# Tuning a nanobody against a Streptococcus DUF4440 protein

The target is a DUF4440 domain-containing protein from Streptococcus.

Target sequence: MTDTENIIALQAEIWDNILARNTKRLREIYPQDHLFRHVDGYYQILDEYLSTLASGTFRYYTYEPVKETVTFVDDSHAILHSRAKSDARIYGMHKVWRIDFKLGFKKVGGRWVPANEDEVGL

Starting nanobody, numbered sequentially along the chain: ELQLVESGGGLVQAGGSLTVSCAASGRTTSNYWLGWSRQAPGKERELVAVIGPFGEPNYADTVKGRFTISRDNAKNTLYLQMNSLKPEDTAMYYCAAFPHLLPTPTYWGQGTQVTVSG

Folding the sequences together gives this model.
């Protein structure tokens, strides 16, 4: 499989586990030191992210990609731009959300894993 | 540091209209989800309207058809036009900004009071 195909497959696996709230598998996918950057500059560690997902404040029932585009920063760093639909309950509002987001990916030991936004220039 | 400041709240009679605004500063918000929530005394905070980076609005059922959310990315400003106001719309209205993908603490402004009488 190409690097693009591997990244899209990893994205699909991540979302399958978000929908299932399978935090054990998500912990295995993400690097141990992964950080999630938020709008106010707060960096959330992986354990906090998984705990918040488990709490149900952000609960996702479906993930339907409409368009996914992979752009390589270099041979080992990439950005996935996803436009998707998600049936989700966010702070009590349950709707089909149109979402548009960019995620970082990096290649470590021949395998693609999630990367922090700062690692890919986001 | 992102700062959110709401304005435009006030007292309005039932059936009336009001627009509240949220000025964002310290950071461009064009790639963020922006939203309005409200909290009445003794009630939980509820999200009533959100607008995504593409400009697609979403509304809670309790306000659908009466409220209109919009954003002006050039002014870094979010609006909520509220029509056909009812006494049950009385609440503190808070502006919010958040990434749409991650569970996150939402940044809130200090709020602006909307009071609907009669």
């Amino acid at each position: 499989m190409t690097d693009t195909e591997n990244i899209i497959a990893l994205q699909a696996e991540i979302w399958d586990n978000i929908l299932a709230r399978n935090t054990k598998r998500l912990r295995e996918i993400y690097p141990q030191d992964h950080l999630f950057r938020h709008v106010d500059g707060y960096y959330q560690i992986l354990d906090e992210y998984l705990s918040t997902l488990a709490s149900g404040t952000f609960r996702y029932y479906t993930y339907e990609p409409v368009k996914e585009t992979v752009t390589f920063v270099d041979d080992s760093h990439a950005i996935l731009h996803s436009r998707a639909k998600s049936d989700a309950r966010i702070y009590g509002m349950h709707k089909v959300w149109r979402i548009d987001f960019k995620l970082g990916f990096k290649k470590v030991g021949g395998r693609w894993v999630p990367a922090n936004e700062d690692e890919v220039g986001l | 540091e992102l700062q959110l400041v709401e304005s435009g709240g006030g007292l309005v009679q039932a059936g009336g209209s009001l627009t509240v605004s949220c000025a964002a500063s310290g950071r461009t918000t064009s790639n963020y989800w922006l939203g309005w929530s409200r909290q009445a005394p003794g009630k939980e905070r509820e999200l009533v309207a959100v607008i995504g980076p593409f400009g697609e609005p979403n509304y809670a059922d309790t306000v659908k058809g009466r409220f209109t959310i919009s954003r002006d990315n050039a002014k870094n400003t979010l609006y909520l036009q509220m029509n056909s106001l009812k006494p049950e719309d009385t609440a503190m209205y808070y502006c919010a900004a958040f990434p749409h993908l991650l569970p996150t603490p939402t940044y809130w402004g200090q709020g602006t009071q909307v009071t609907v009488s009669g």

All structures and outcomes here are computed predictions, so experiments might tell a different story.

## Trial 1: P105L

Q: In the binder's CDR3 loop, P105 rests against target Y42. What happens when it becomes leucine?

A: The swap gives a better predicted binder, which becomes the parent, the best design so far and the base for further swaps. L105 still lies against Y42. Leucine may fit that ring more comfortably, or removing proline may free the backbone.

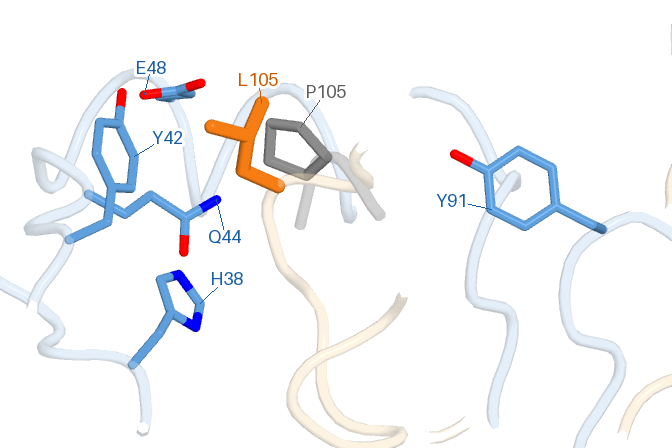
P105L, with the old side chain in gray, the new one in orange, and target residues including H38, Y42 and Y91 in blue. Here and below, any dashes link polar atoms that lie close in one sampled model; only those that persist from model to model count as bonds in the text.

## Trial 2: N58D and Y107K

Q: Binder N58 in CDR2 hydrogen-bonds to target K95, while Y107 in CDR3 grazes target Y42. What if they become aspartate and lysine?

A: This is a better predicted binder, and both swaps carry forward. D58 forms a salt bridge with target K95, as do K107 with target D40 and binder E1 with target R37. Pairing opposite charges probably helps, though neither swap can be credited alone.

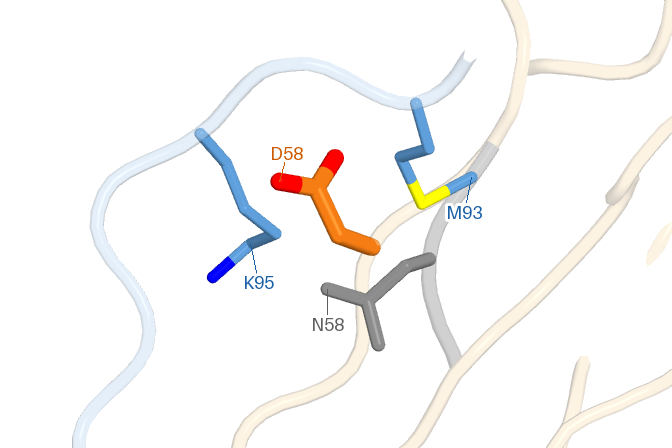
N58D beside target M93 and K95.

## Trial 3: E56I and P103D

Q: Binder E56 in CDR2 makes a salt bridge with target R98, and P103 in CDR3 nestles against target Y49, L53 and Y60. How do isoleucine at 56 and aspartate at 103 fare?

A: They make a poorer predicted binder, so the parent stays. I56 has no lasting contact, and D103 only brushes target R37, H38, V39 and Y49. Either the lost salt bridge or the lost nonpolar packing could be responsible.

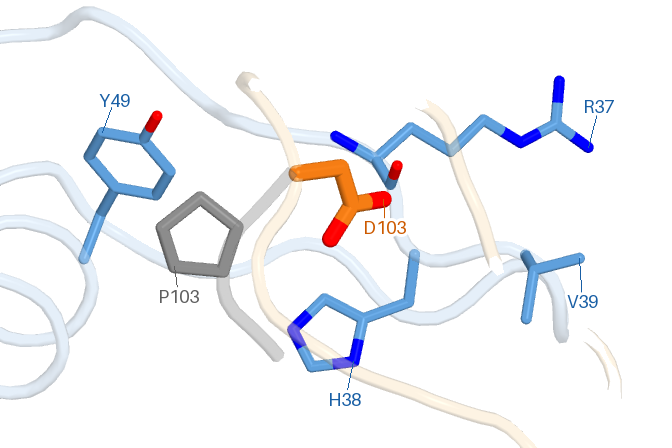
P103D near target R37, H38, V39 and Y49, with the old binder laid onto the new pose.

## Trial 4: H100N and P103D

Q: Binder H100 in CDR3 leans on target F101. What if H100N accompanies P103D, which again replaces the proline beside target Y49, L53 and Y60?

A: Predicted binding is about unchanged, and the parent is kept. N100 still meets F101, while D103 hydrogen-bonds to target H38. That bond may offset the lost packing, which hints that E56I was costly in trial 3.

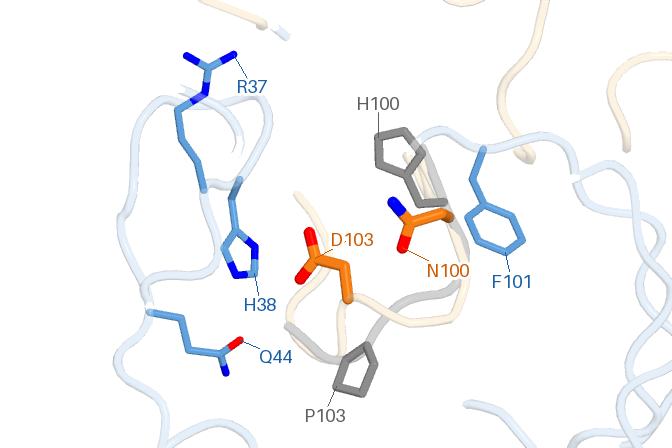
P103D and H100N with target R37, H38, Q44 and F101, the old binder superposed on the new pose.

## Trial 5: R27W

Q: In the binder's CDR1, R27 touches target V39 and forms a salt bridge with target E117, but sits near the like charge of target R37. Does tryptophan suit this spot?

A: The variant is a poorer predicted binder and is dropped. W27 finds no steady partner, and binder E1 and L2 lose their respective bonds to target R37 and V39. Arginine's contacts seem to outweigh any repulsion.

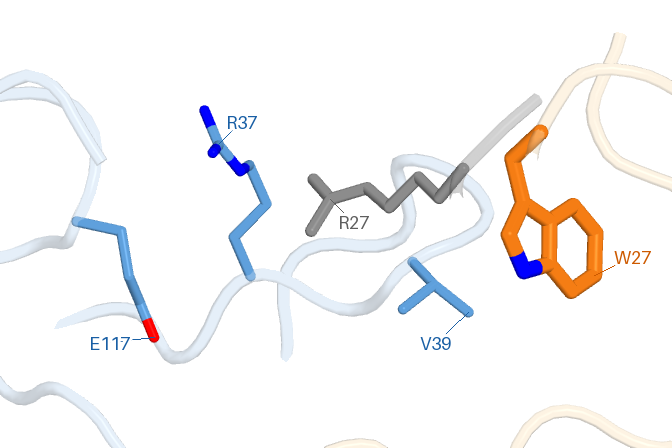
R27W with target R37, V39 and E117.

## Trial 6: E56I, L101V and P103D

Q: Binder L101 in CDR3 lies against target W97 and I99, with a backbone hydrogen bond to target Y60. What follows if L101V joins E56I and P103D, at the positions facing target R98 and the Y49 patch?

A: The result is a far poorer predicted binder, and the parent stands. I56 loses the salt bridge, and D103 merely skims target R37 and H38. V101 keeps the backbone bond and touches target W15, Y60 and I99, but leaves W97. Only L101V separates this design from trial 3, so the shorter side chain probably adds to the damage.

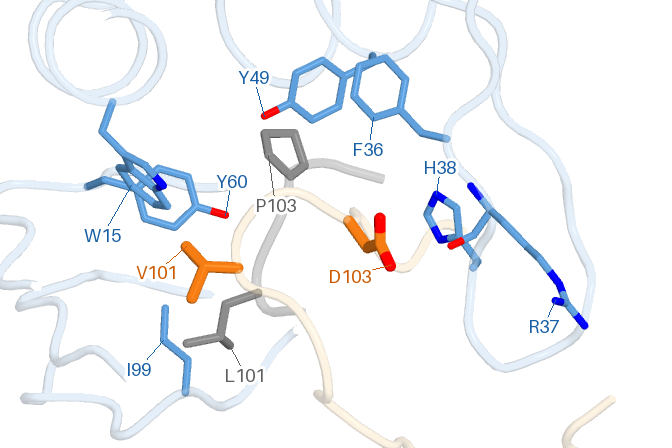
L101V and P103D among target residues including W15, H38, Y49, Y60 and I99.

## Trial 7: W33S and T106A

Q: Binder W33 in CDR1 presses on target W97 and hydrogen-bonds to the backbone of target R98. T106 in CDR3 touches target Y91. What comes of shrinking them to serine and alanine?

A: A poorer predicted binder emerges, and neither swap is kept. S33 makes no stable contact, whereas A106 stays against Y91 and adds a backbone hydrogen bond to it. Losing the broad tryptophan ring is therefore the likelier cause.

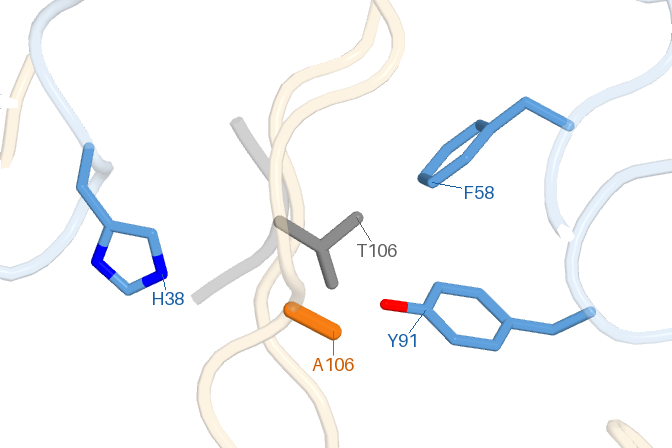
T106A near target H38, F58 and Y91.

## Trial 8: P103D and T104P

Q: Binder P103 sits against target Y49, L53 and Y60, while its neighbor T104 only brushes target H38, Q44, Y49 and F58. What if aspartate takes position 103 and proline moves to 104?

A: The two designs are comparable predicted binders, so the parent remains. D103 hydrogen-bonds to target H38. P104 settles against target Y49, T52 and F58, with a backbone hydrogen bond to target Y91. The new proline may replace the packing that the old one supplied.

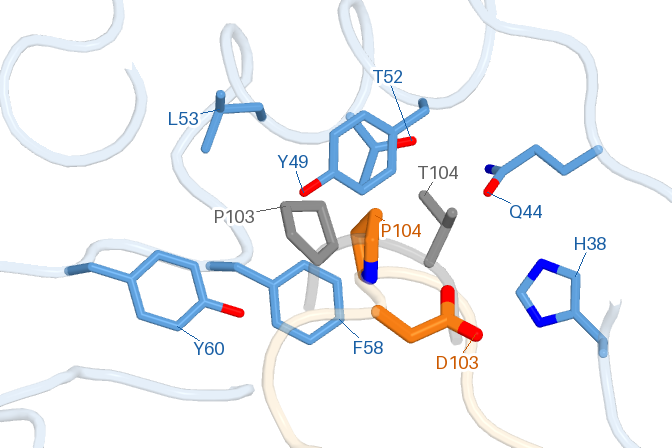
T104P and P103D with target residues including H38, Y49, T52 and F58.

## Trial 9: R27P, V50F and D58N

Q: Binder R27 contacts target V39 and E117. In CDR2, V50 touches target M93 and W97, and D58 pairs with target K95. How does the design take proline, phenylalanine and asparagine at these positions?

A: It becomes a far poorer predicted binder and is discarded. No reliable bound arrangement is predicted, so new contacts cannot be read. Crowding at 50 and the removal of charged partners at 27 and 58 are all plausible causes.

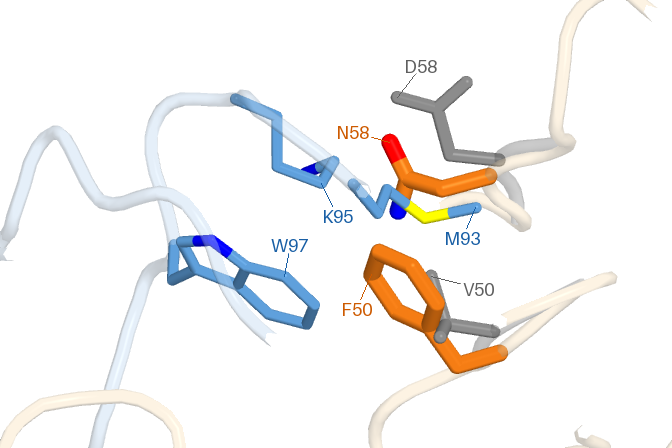
D58N and V50F near target M93, K95 and W97, with the variant laid onto the parent's pose.

## Trial 10: V50E and L101F

Q: Binder V50 and L101 both touch target W97, with V50 also meeting target M93 and L101 target I99. Can glutamate at 50 and phenylalanine at 101 stand in?

A: Predicted binding is far poorer, and the parent stays. The nanobody cannot be placed on the target with confidence. A charge against nonpolar residues may be costly, as may a rigid ring in leucine's space, but the trial cannot separate them.

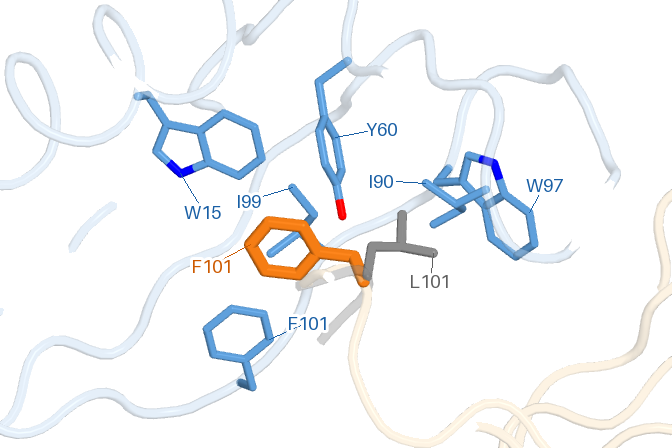
L101F with target residues including Y60, I90, W97 and I99.

## Trial 11: L101I and T106E

Q: Binder L101 rests on target W97 and I99, and T106 on target Y91. What do isoleucine at 101 and glutamate at 106 do?

A: They leave predicted binding much the same and are not adopted. I101 preserves leucine's contacts, including the backbone bond to target Y60, and also leans on that residue. E106 leaves Y91 and grazes target H38. Position 101 apparently accepts an aliphatic side chain of equal size, and T106 seems dispensable here.

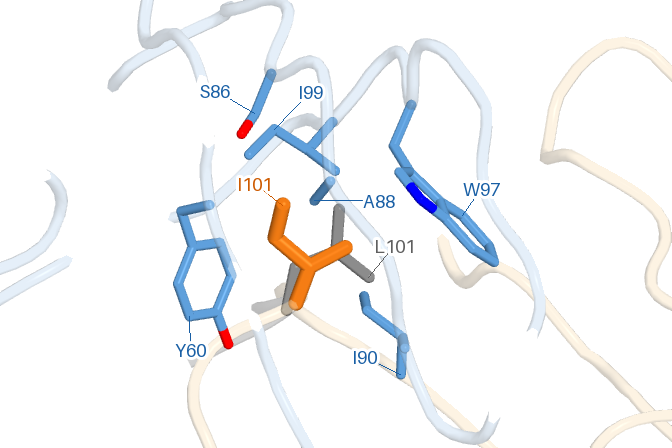
L101I amid target residues including Y60, I90, W97 and I99.

## Trial 12: F54Y and P99I

Q: Binder F54 in CDR2 lies along target R98, and P99 in CDR3 meets target V39. What is the effect of tyrosine at 54 and isoleucine at 99?

A: The pair yields a poorer predicted binder and is set aside. Y54 hardly reaches R98. I99 keeps its contact with V39, but binder R27 no longer rests there. Looser packing at R98 or a less rigid CDR3 could explain the decline.

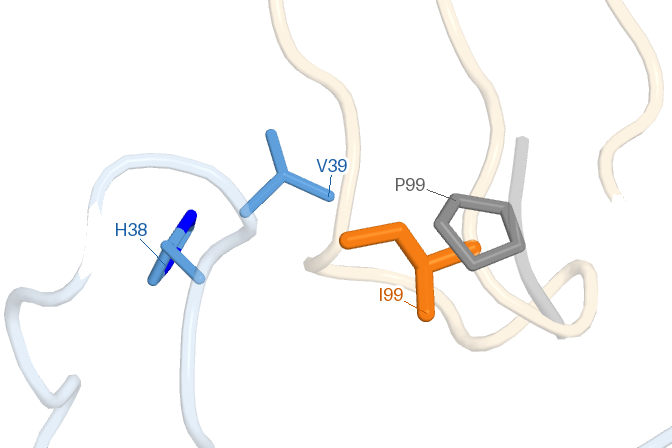
P99I beside target H38 and V39.

## Trial 13: P53Q, E56A and L102Y

Q: In the binder's CDR2, P53 grazes target R98 and E56 forms a salt bridge with it. L102 in CDR3 touches target W15. What if they become glutamine, alanine and tyrosine?

A: This too is a poorer predicted binder, leaving the parent in place. Y102 hydrogen-bonds to target Y30 and meets target F36 and Y49. However, Q53 and A56 make no lasting contact, and binder W33 loses its bond to the R98 backbone. Every trial removing E56 has fared badly, suggesting that its salt bridge matters, although it is never changed alone.

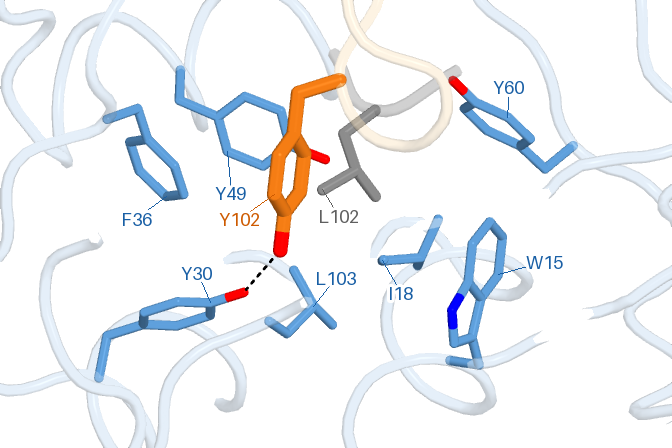
L102Y with target residues including W15, Y30, F36 and Y49.

## Trial 14: H100D and K107Y

Q: Binder H100 touches target F101, and K107 has a salt bridge with target D40. What happens with aspartate at 100 and a return to tyrosine at 107?

A: Together they produce a better predicted binder, the new parent. Y107 lies against target V39 and hydrogen-bonds to its backbone. Binder D100 only skims target I99, D100 and F101, while binder L101 gains contact with target I90. The D40 salt bridge is gone, as are some contacts of binder E1 and L2, so the contacts do not clearly explain the gain.

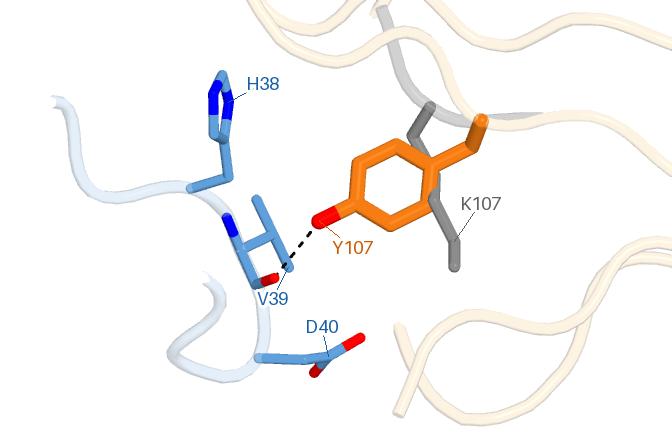
K107Y near target H38, V39 and D40.

## Trial 15: Y59N, L105D and Y107N

Q: Binder Y59 in CDR2 brushes target M93, L105 now rests on target H38, and Y107 holds target V39. How do asparagines at 59 and 107 fare with aspartate at 105?

A: The design is a better predicted binder, and all three swaps enter the parent. N59 still just brushes M93, D105 makes a backbone hydrogen bond to H38, and N107 has no steady contact. Binder E1 returns to target G41, and binder L2 regains its backbone bond with V39. A smaller residue at 107 may let the binder's N-terminus settle, though no swap is isolated.

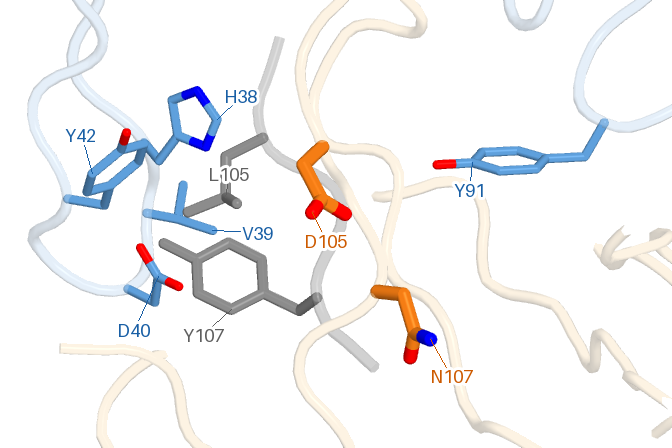
L105D and Y107N with target H38, V39, D40, Y42 and Y91.

## Trial 16: Y32H and F98T

Q: Binder Y32 in CDR1 lightly touches target V39, while F98 in CDR3 sits against target I90 and Y91. What do histidine at 32 and threonine at 98 bring?

A: They give a far poorer predicted binder with no dependable bound structure, so the parent is retained. Threonine probably cannot cover the nonpolar surface that phenylalanine did, though Y32H may also contribute.

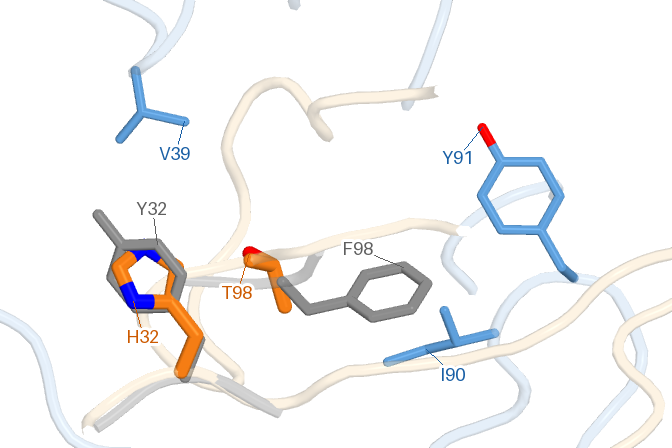
F98T and Y32H near target V39, I90 and Y91, with the variant superposed on the parent's pose.

## Trial 17: L101V and D105A

Q: Binder L101 contacts target Y60, I90, W97 and I99, and D105 bonds through its backbone to target H38. What if they are trimmed to valine and alanine?

A: Trimming makes a poorer predicted binder, and the parent stays. Both positions keep their contacts, and A105 adds target Y42, so the local contacts explain little. Binder D58 does lose its salt bridge with target K95, and valine may fill its space less well, as suspected in trial 6.

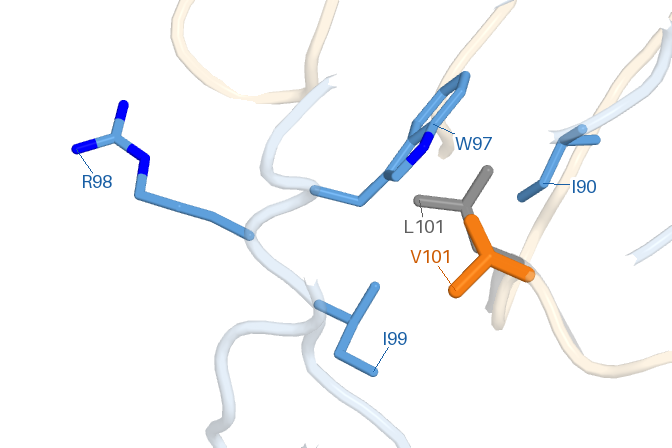
L101V beside target I90, W97, R98 and I99.

## Trial 18: D100W

Q: In the current parent, binder D100 lies against target F101. How does tryptophan do there?

A: It makes a far poorer predicted binder and is not kept. W100 touches target I99 and F101, but binder L102 loses target W15. Histidine, asparagine and aspartate have all been accommodated at 100, so tryptophan's bulk may be displacing the loop.

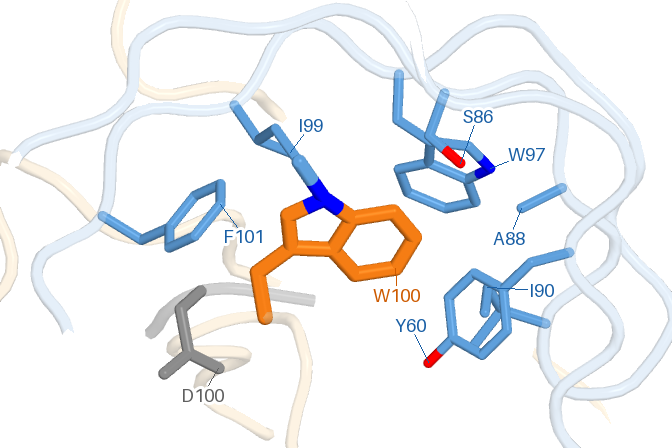
D100W among target residues including Y60, W97, I99 and F101.

## The resulting design

The best design comes from trial 15 and differs from the start by N58D, Y59N, H100D, P105D and Y107N. It is a far better predicted binder than the starting nanobody, with a confidently modelled interface.

Final sequence: ELQLVESGGGLVQAGGSLTVSCAASGRTTSNYWLGWSRQAPGKERELVAVIGPFGEPDNADTVKGRFTISRDNAKNTLYLQMNSLKPEDTAMYYCAAFPDLLPTDTNWGQGTQVTVSG

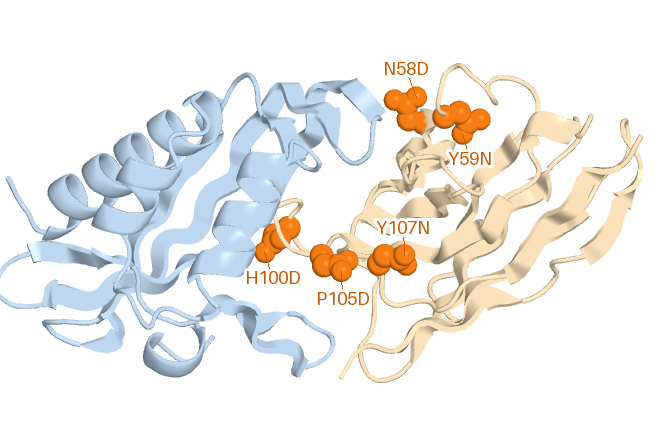
The whole final complex, with the target in pale blue, the binder in pale orange and side chains that differ from the start as orange spheres.

## What this target wants from a binder

The predictions favor nonpolar cover for target I90, Y91, M93, W97 and I99. The binder supplies it with aromatic W33 and F98, framework L47, compact V50, and leucine or isoleucine at 101. Nearby, binder L102 meets target W15, and a proline at 103 or 104 suits the patch around target Y49.

Acidic binder residues at 56 and 58 appear to suit target R98 and K95. Along target H38 to G41, the favored design uses binder R27, P99, the N-terminus and a backbone bond from position 105, where leucine improves on proline and aspartate also serves. Binder position 107 needs no contact of its own.

The predictions argue most directly against tryptophan at binder positions 27 and 100. With less certainty, because the swaps came in groups, they also discourage shrinking W33, F98 or L101, removing E56, and putting bulk or charge at 50.